User: The target is the endolytic peptidoglycan transglycosylase RlpA from Halopseudomonas xinjiangensis.

Target sequence: MALVAACSNEASSNSEPEVRNEEGKASFYSSRLHGRQTASGQKYDQTALTAAHPDLPFGTLVCVTNMRNQRSVMVEINDRGPFTGGRIIDLSRRAAQEIGMINSGSVRVRVRACEEDS

Starting minibinder: MYKEFNKVLNETSGPKSEKGFKKMLKMMKKAKKEVFSEGDSYYIQKYKDAYNYYKRRYKKFLKNQ

The predicted pose of the binder on its target:
Amino acid sequence: MALVAACSNEASSNSEPEVRNEEGKASFYSSRLHGRQTASGQKYDQTALTAAHPDLPFGTLVCVTNMRNQRSVMVEINDRGPFTGGRIIDLSRRAAQEIGMINSGSVRVRVRACEEDS
Amino acid sequence: MYKEFNKVLNETSGPKSEKGFKKMLKMMKKAKKEVFSEGDSYYIQKYKDAYNYYKRRYKKFLKNQ
């Protein structure tokens, strides 16, 4: 009997970005911030699909679902924050438009990895 | 431009050791003068919130050993 060595621990954990399934409030940047430098060194562009997250590596792609209307958008993390306990992500204005949250200003969202993990 | 502050924030995806956390908090202290001398209330508040957030993470790291 050949037991497959479990040295790799299967594909259980180590090859994926550490994007957890998070729920919490999202908001979006004020338009007055357009053109200001983000923590990544990129300028905040309100027309790009980007977001701020307190911990995820810059360049990480996440999918943000508006829990109110179930609309989703993929964003690239390029800034840090929010750092307060009530909000988990701040979206670019374009991303907020995509999920229909401009009028409400703040909505509950789910944040998940966009990678093809079945 | 917030070169020192963004340098700290760019190093995040999480220190994984006590030495790493201490280094990050030291860099935050160095960035404080830069942020407050610029006088932009948005970045001042962002700095305050970030400092508190990273302090909480450090405490949590110590408890989780």

Model: All structures and binding outcomes here are computed predictions, not measurements.

User: Characterise the effect of the binder substitutions N6S and R56V.

Model: Unfavourable: predicted binding suffers. In helix 1, N6 rests against target A39, while R56 in helix 3 hydrogen-bonds to the backbone of target F83. Neither shorter replacement keeps a steady contact, so either could explain the loss. The starting design remains the incumbent.

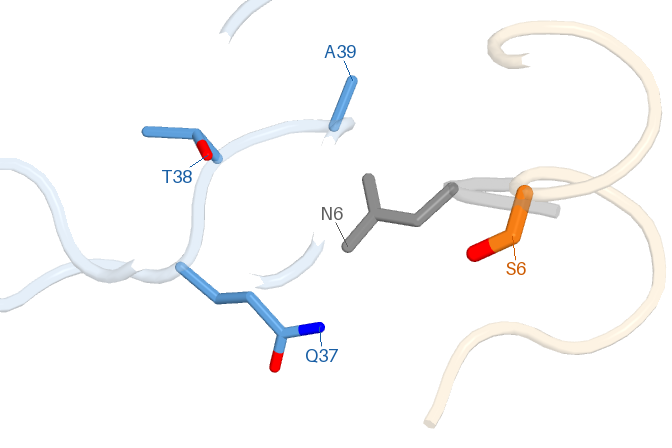
N6S beside target Q37, T38 and A39, with the old side chain gray, the new one orange and target residues blue. These views use one predicted model apiece and draw its polar contacts as dashes; the description keeps to bonds found in a majority of the models.

User: What's the likely effect of T12Y, Y53W and R57N?

Model: Likely no real change in predicted binding, so the incumbent stays. W53 preserves packing against target P54 and F83, but the hydrogen bond and salt bridge from positions 53 and 57 to target D55 disappear. Loop residue 12 also releases target R80. The pose shifts, which may offset these losses.

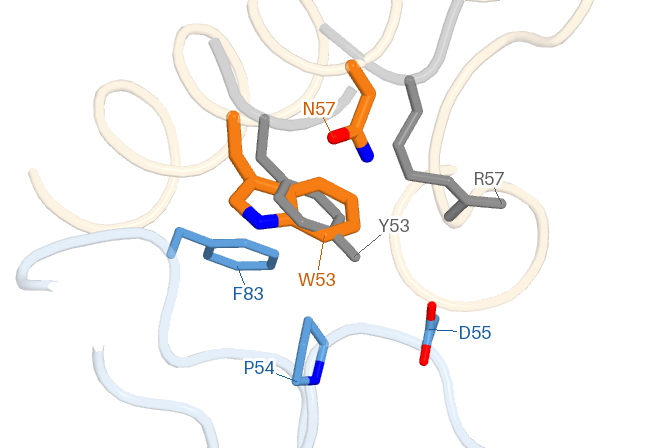
Y53W and R57N with target P54, D55 and F83.

User: In which direction do N6F, N10D and S13A push binding?

Model: Upward, in the prediction. F6 spreads across target Q37, T38 and A39, where N6 reached only A39. D10 still lies against target F58, and loop residue 13 still only grazes the surface. The ring's broader packing is a plausible cause, though it isn't isolated here. All three substitutions enter the new incumbent.

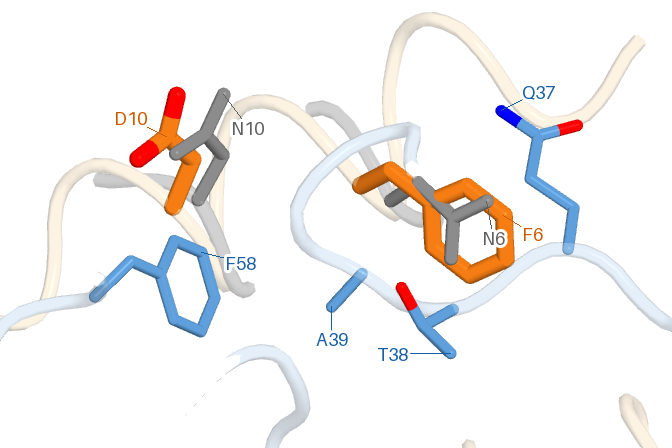
N6F and N10D with target Q37, T38, A39 and F58.

User: If the binder carried Y53E and R56Q, would binding get stronger?

Model: No, it is predicted to weaken sharply, and the variant cannot be placed reliably on the target. In the incumbent, Y53 covers target P54 and F83 and hydrogen-bonds to target D55, while R56 only brushes F83. Glutamate probably sacrifices that packing and brings a negative charge near D55.

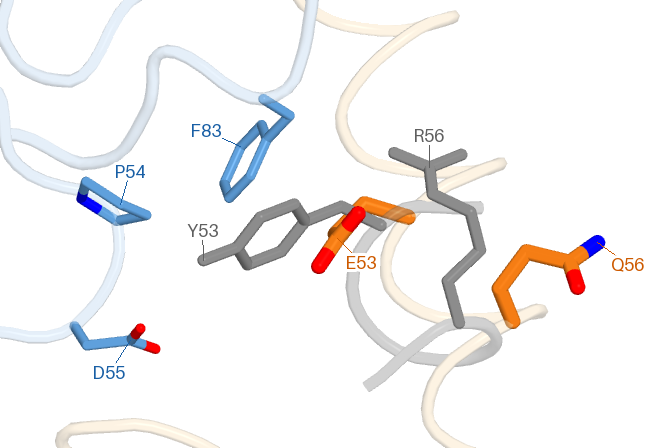
Y53E and R56Q with target P54, D55 and F83.

User: How would you characterise F6L?

Model: Unfavourable: modelled binding drops. Leucine keeps contact with target Q37 but loses T38 and A39. This lone substitution suggests that the broad, flat ring suits that stretch better, and F6 stays.

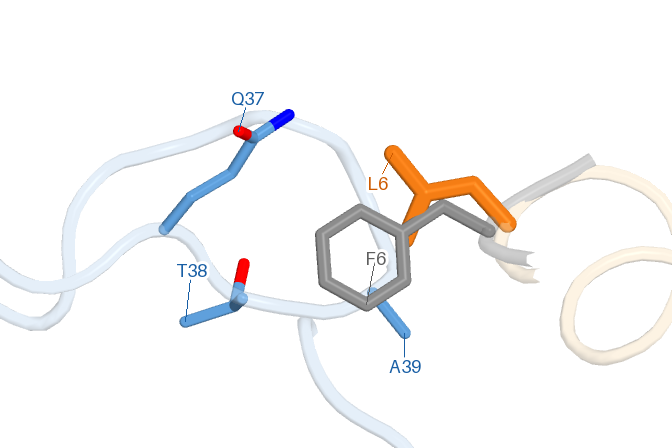
F6L with target Q37, T38 and A39.

User: What should I expect from L9F, Y43T and Y53M?

Model: A loss in binding is expected. In helix 1, F9 adds contact with target F83 but gives up the backbone hydrogen bond to target R80. In helix 3, T43 trades packing against target R36 and a bond to target Q37 for a bond to R36. M53 retains target F83 but loses P54 and D55. No single substitution can take the blame, and none is kept.

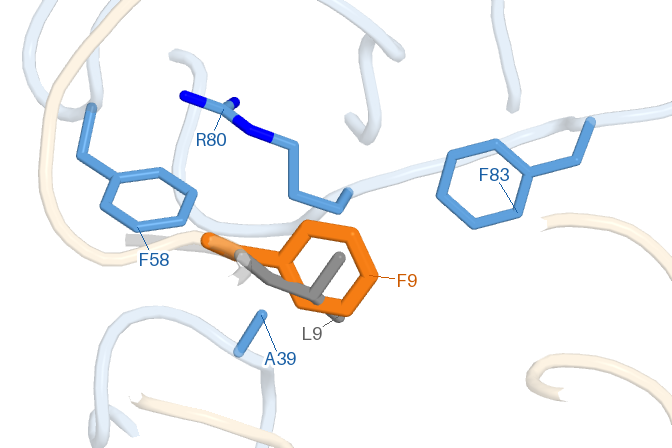
L9F with target A39, F58, R80 and F83.

User: Which way do L9A, K16Q and K46Q move binding?

Model: Downward, as modelled. A9 loses leucine's hold on target A39 and R80. Neutral Q46, in helix 3, loses the salt bridge to target D79 and the hydrogen bond to the R80 backbone. Loop position 16 has no stable contact either way, so the other two are likelier causes.

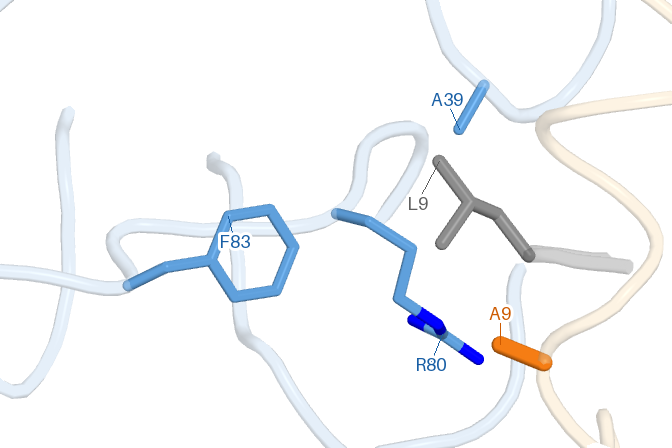
L9A with target A39, R80 and F83.

User: Would Y43K and Y53S make binding stronger?

Model: No, predicted binding becomes much weaker, with no trustworthy pose. The variant removes one ring from target R36 and another from target P54 and F83. Lysine might also be repelled by R36, though that is only chemical inference.

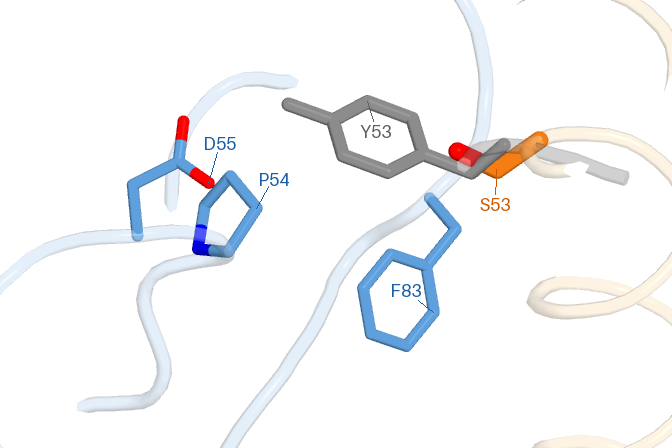
Y53S with target P54, D55 and F83.

User: Characterise the effect of D49G with Y53K.

Model: Strongly unfavourable for predicted binding, and the binder's placement becomes uncertain. In the incumbent, D49 lies against target F83 and T84, and Y53 also meets F83. Replacing both probably undoes the packing around that ring, and glycine may loosen helix 3.

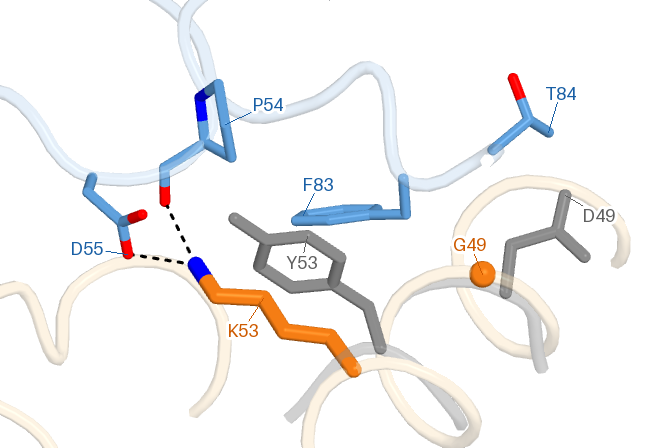
Y53K and D49G with target P54, D55, F83 and T84.

User: What's the likely effect of F6I?

Model: Likely a large loss in computed binding. Like leucine, isoleucine holds target Q37 but not T38 or A39. These contacts don't explain the steeper fall, although branching close to the backbone may fit this helical site poorly.

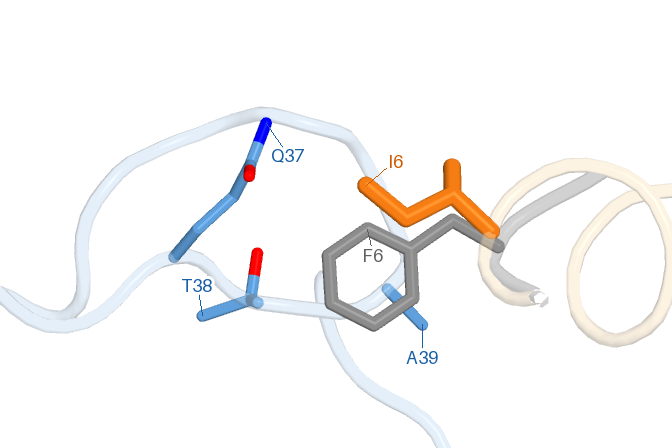
F6I with target Q37, T38 and A39, the old binder overlaid on the new pose.

User: In which direction do D10S and A50R push binding?

Model: Downward, by prediction. S10 only skims target F58, where D10 was packed. R50 still meets target F83 from helix 3, but binder K46 loses its salt bridge to target D79, and binder T12 and Y54 lose hydrogen bonds. A bulky positive side chain one turn from K46 may disturb it. The incumbent stands.

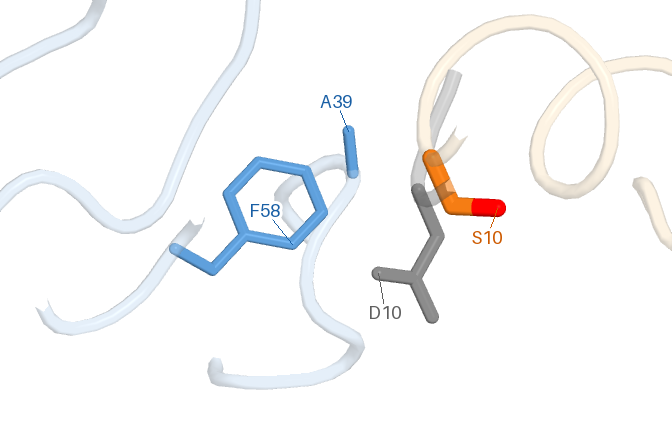
D10S with target A39 and F58.

User: If the binder carried G14N, would it bind more strongly?

Model: Yes, it is predicted to. The loop glycine hardly reaches target D55, whereas asparagine settles against it, and binder A13 now packs with target D55 and R80. The closer loop fit seems to outweigh the hydrogen bonds lost by binder T12 and Y53. This variant becomes the incumbent.

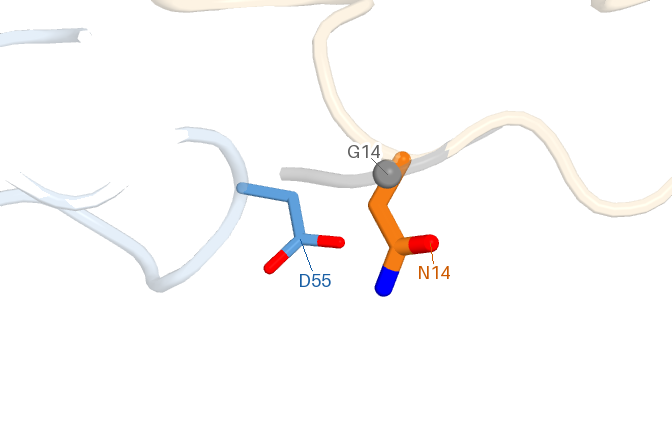
G14N with target D55.

User: Characterise T12Y together with E38L.

Model: Favourable: predicted binding improves. Neither loop position 12 nor position 38 in helix 2 steadily touches the target, before or after, and binder Y54 loses its contacts with target P54 and F83. The contacts don't explain the gain. Both substitutions are carried forward.

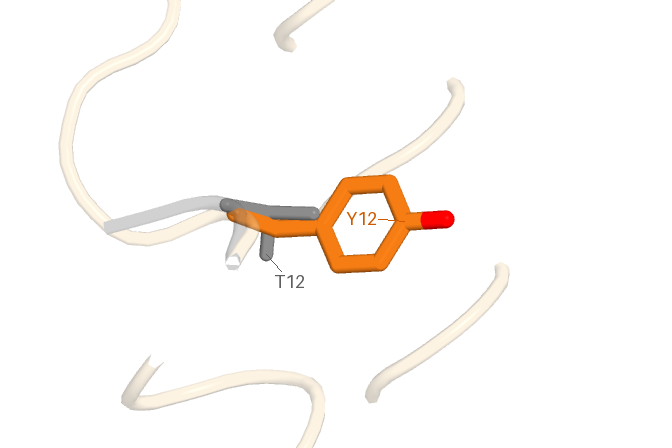
T12Y, with no target residue near enough to draw.

User: What is R56L likely to do?

Model: Likely little, as modelled binding is about the same. Leucine drops the hydrogen bond to the target F83 backbone, while binder Y54 regains its contacts and binder Y43 packs against target R36. The bond appears dispensable or compensated. The incumbent keeps R56.

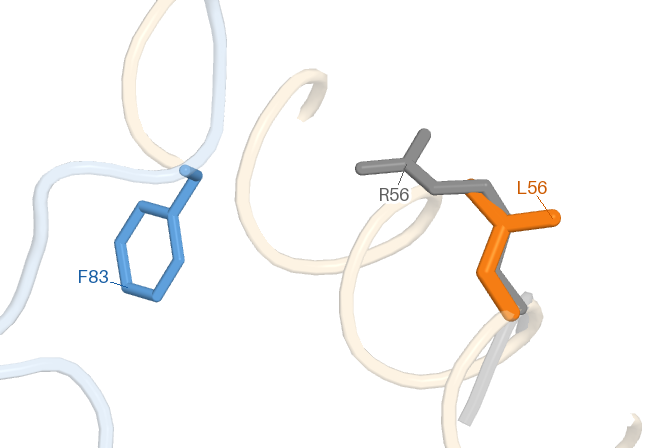
R56L with target F83.

User: Where do Y43M, Y53R and R56K push binding?

Model: Far downward, in the prediction. R53 keeps packing against target P54 and F83 and even forms a salt bridge with target D55. However, M43 and K56 lose the hydrogen bonds to the backbones of target Q37 and F83, and binder A13 and N14 lose their packing. The new charge pair apparently cannot make up for the rest.

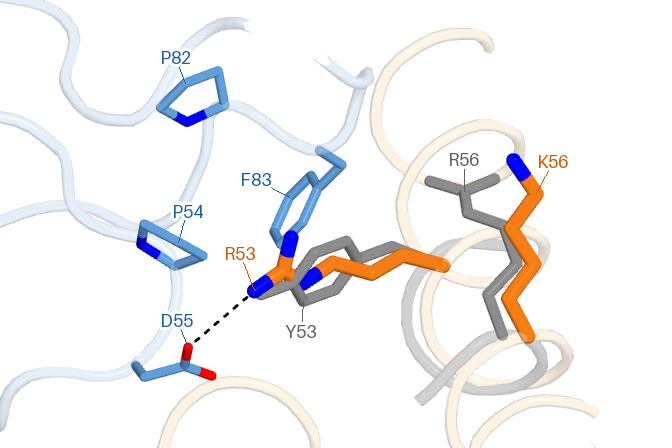
Y53R and R56K with target P54, D55, P82 and F83.

User: With F6W, L9M and Y42L, would binding get stronger?

Model: No, it is expected to weaken greatly. Yet W6 still spans target Q37 to A39, M9 holds target A39 and R80, and L42 in helix 3 meets target L33 and R36, just as their predecessors do. The contacts leave this loss unexplained.

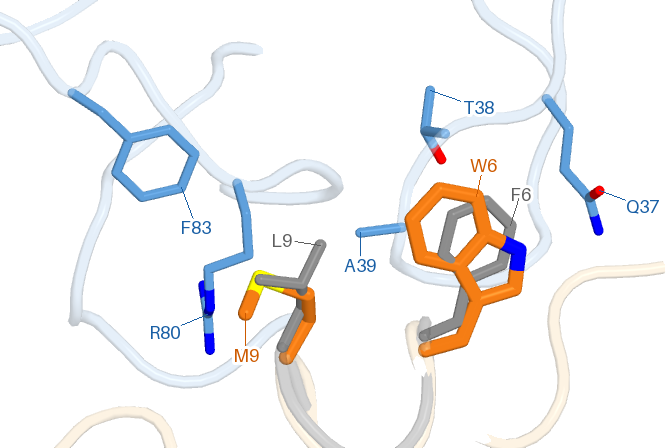
L9M and F6W with target Q37, T38, A39, R80 and F83.

User: Characterise the effect of F6Y, K46Y and A50P.

Model: Very unfavourable: computed binding falls steeply, and no dependable pose emerges. Y46 removes the charge that pairs with target D79, proline may distort helix 3 where it meets target F83, and Y6 adds a hydroxyl to the ring lying along target Q37 to A39. Their effects can't be separated.

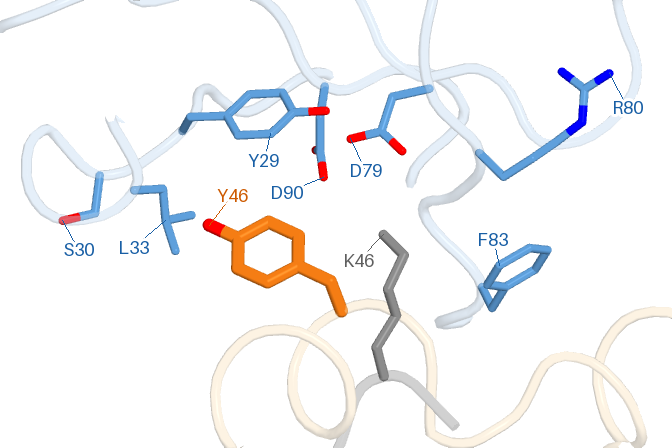
K46Y with target residues including L33, D79, R80 and F83.

User: Which design is best overall, and what does this target want?

Model: The best carries N6F, N10D, T12Y, S13A, G14N and E38L, and its predicted binding is far better than the starting design's.

Final sequence: MYKEFFKVLDEYANPKSEKGFKKMLKMMKKAKKEVFSLGDSYYIQKYKDAYNYYKRRYKKFLKNQ

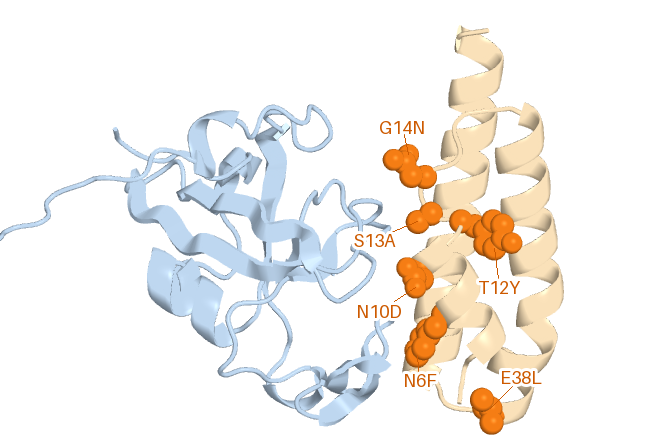
The final complex, with the target pale blue, the binder pale orange and side chains that differ from the start as orange spheres.

The predictions favour phenylalanine at binder position 6, across target Q37 to A39, and asparagine at 14, against target D55. Single substitutions support both.

The other preferences come from combined substitutions and are less certain. Helix 1 does best with L9 against target A39 and R80, and D10 beside target F58. Helix 3 favours tyrosines at 42 and 43 along target L33, R36 and Q37, and a positive K46 opposite target D79. Around target F83, it favours D49, a small A50 and an aromatic ring at 53 that also covers target P54. Binder D40 and R57 form salt bridges with target R36 and D55, though neither is varied alone, and position 56 tolerates leucine.

The predictions argue against leucine or isoleucine at 6 and, more tentatively, against small or charged residues at 53, removing the charge at 46, and putting glycine or proline into helix 3.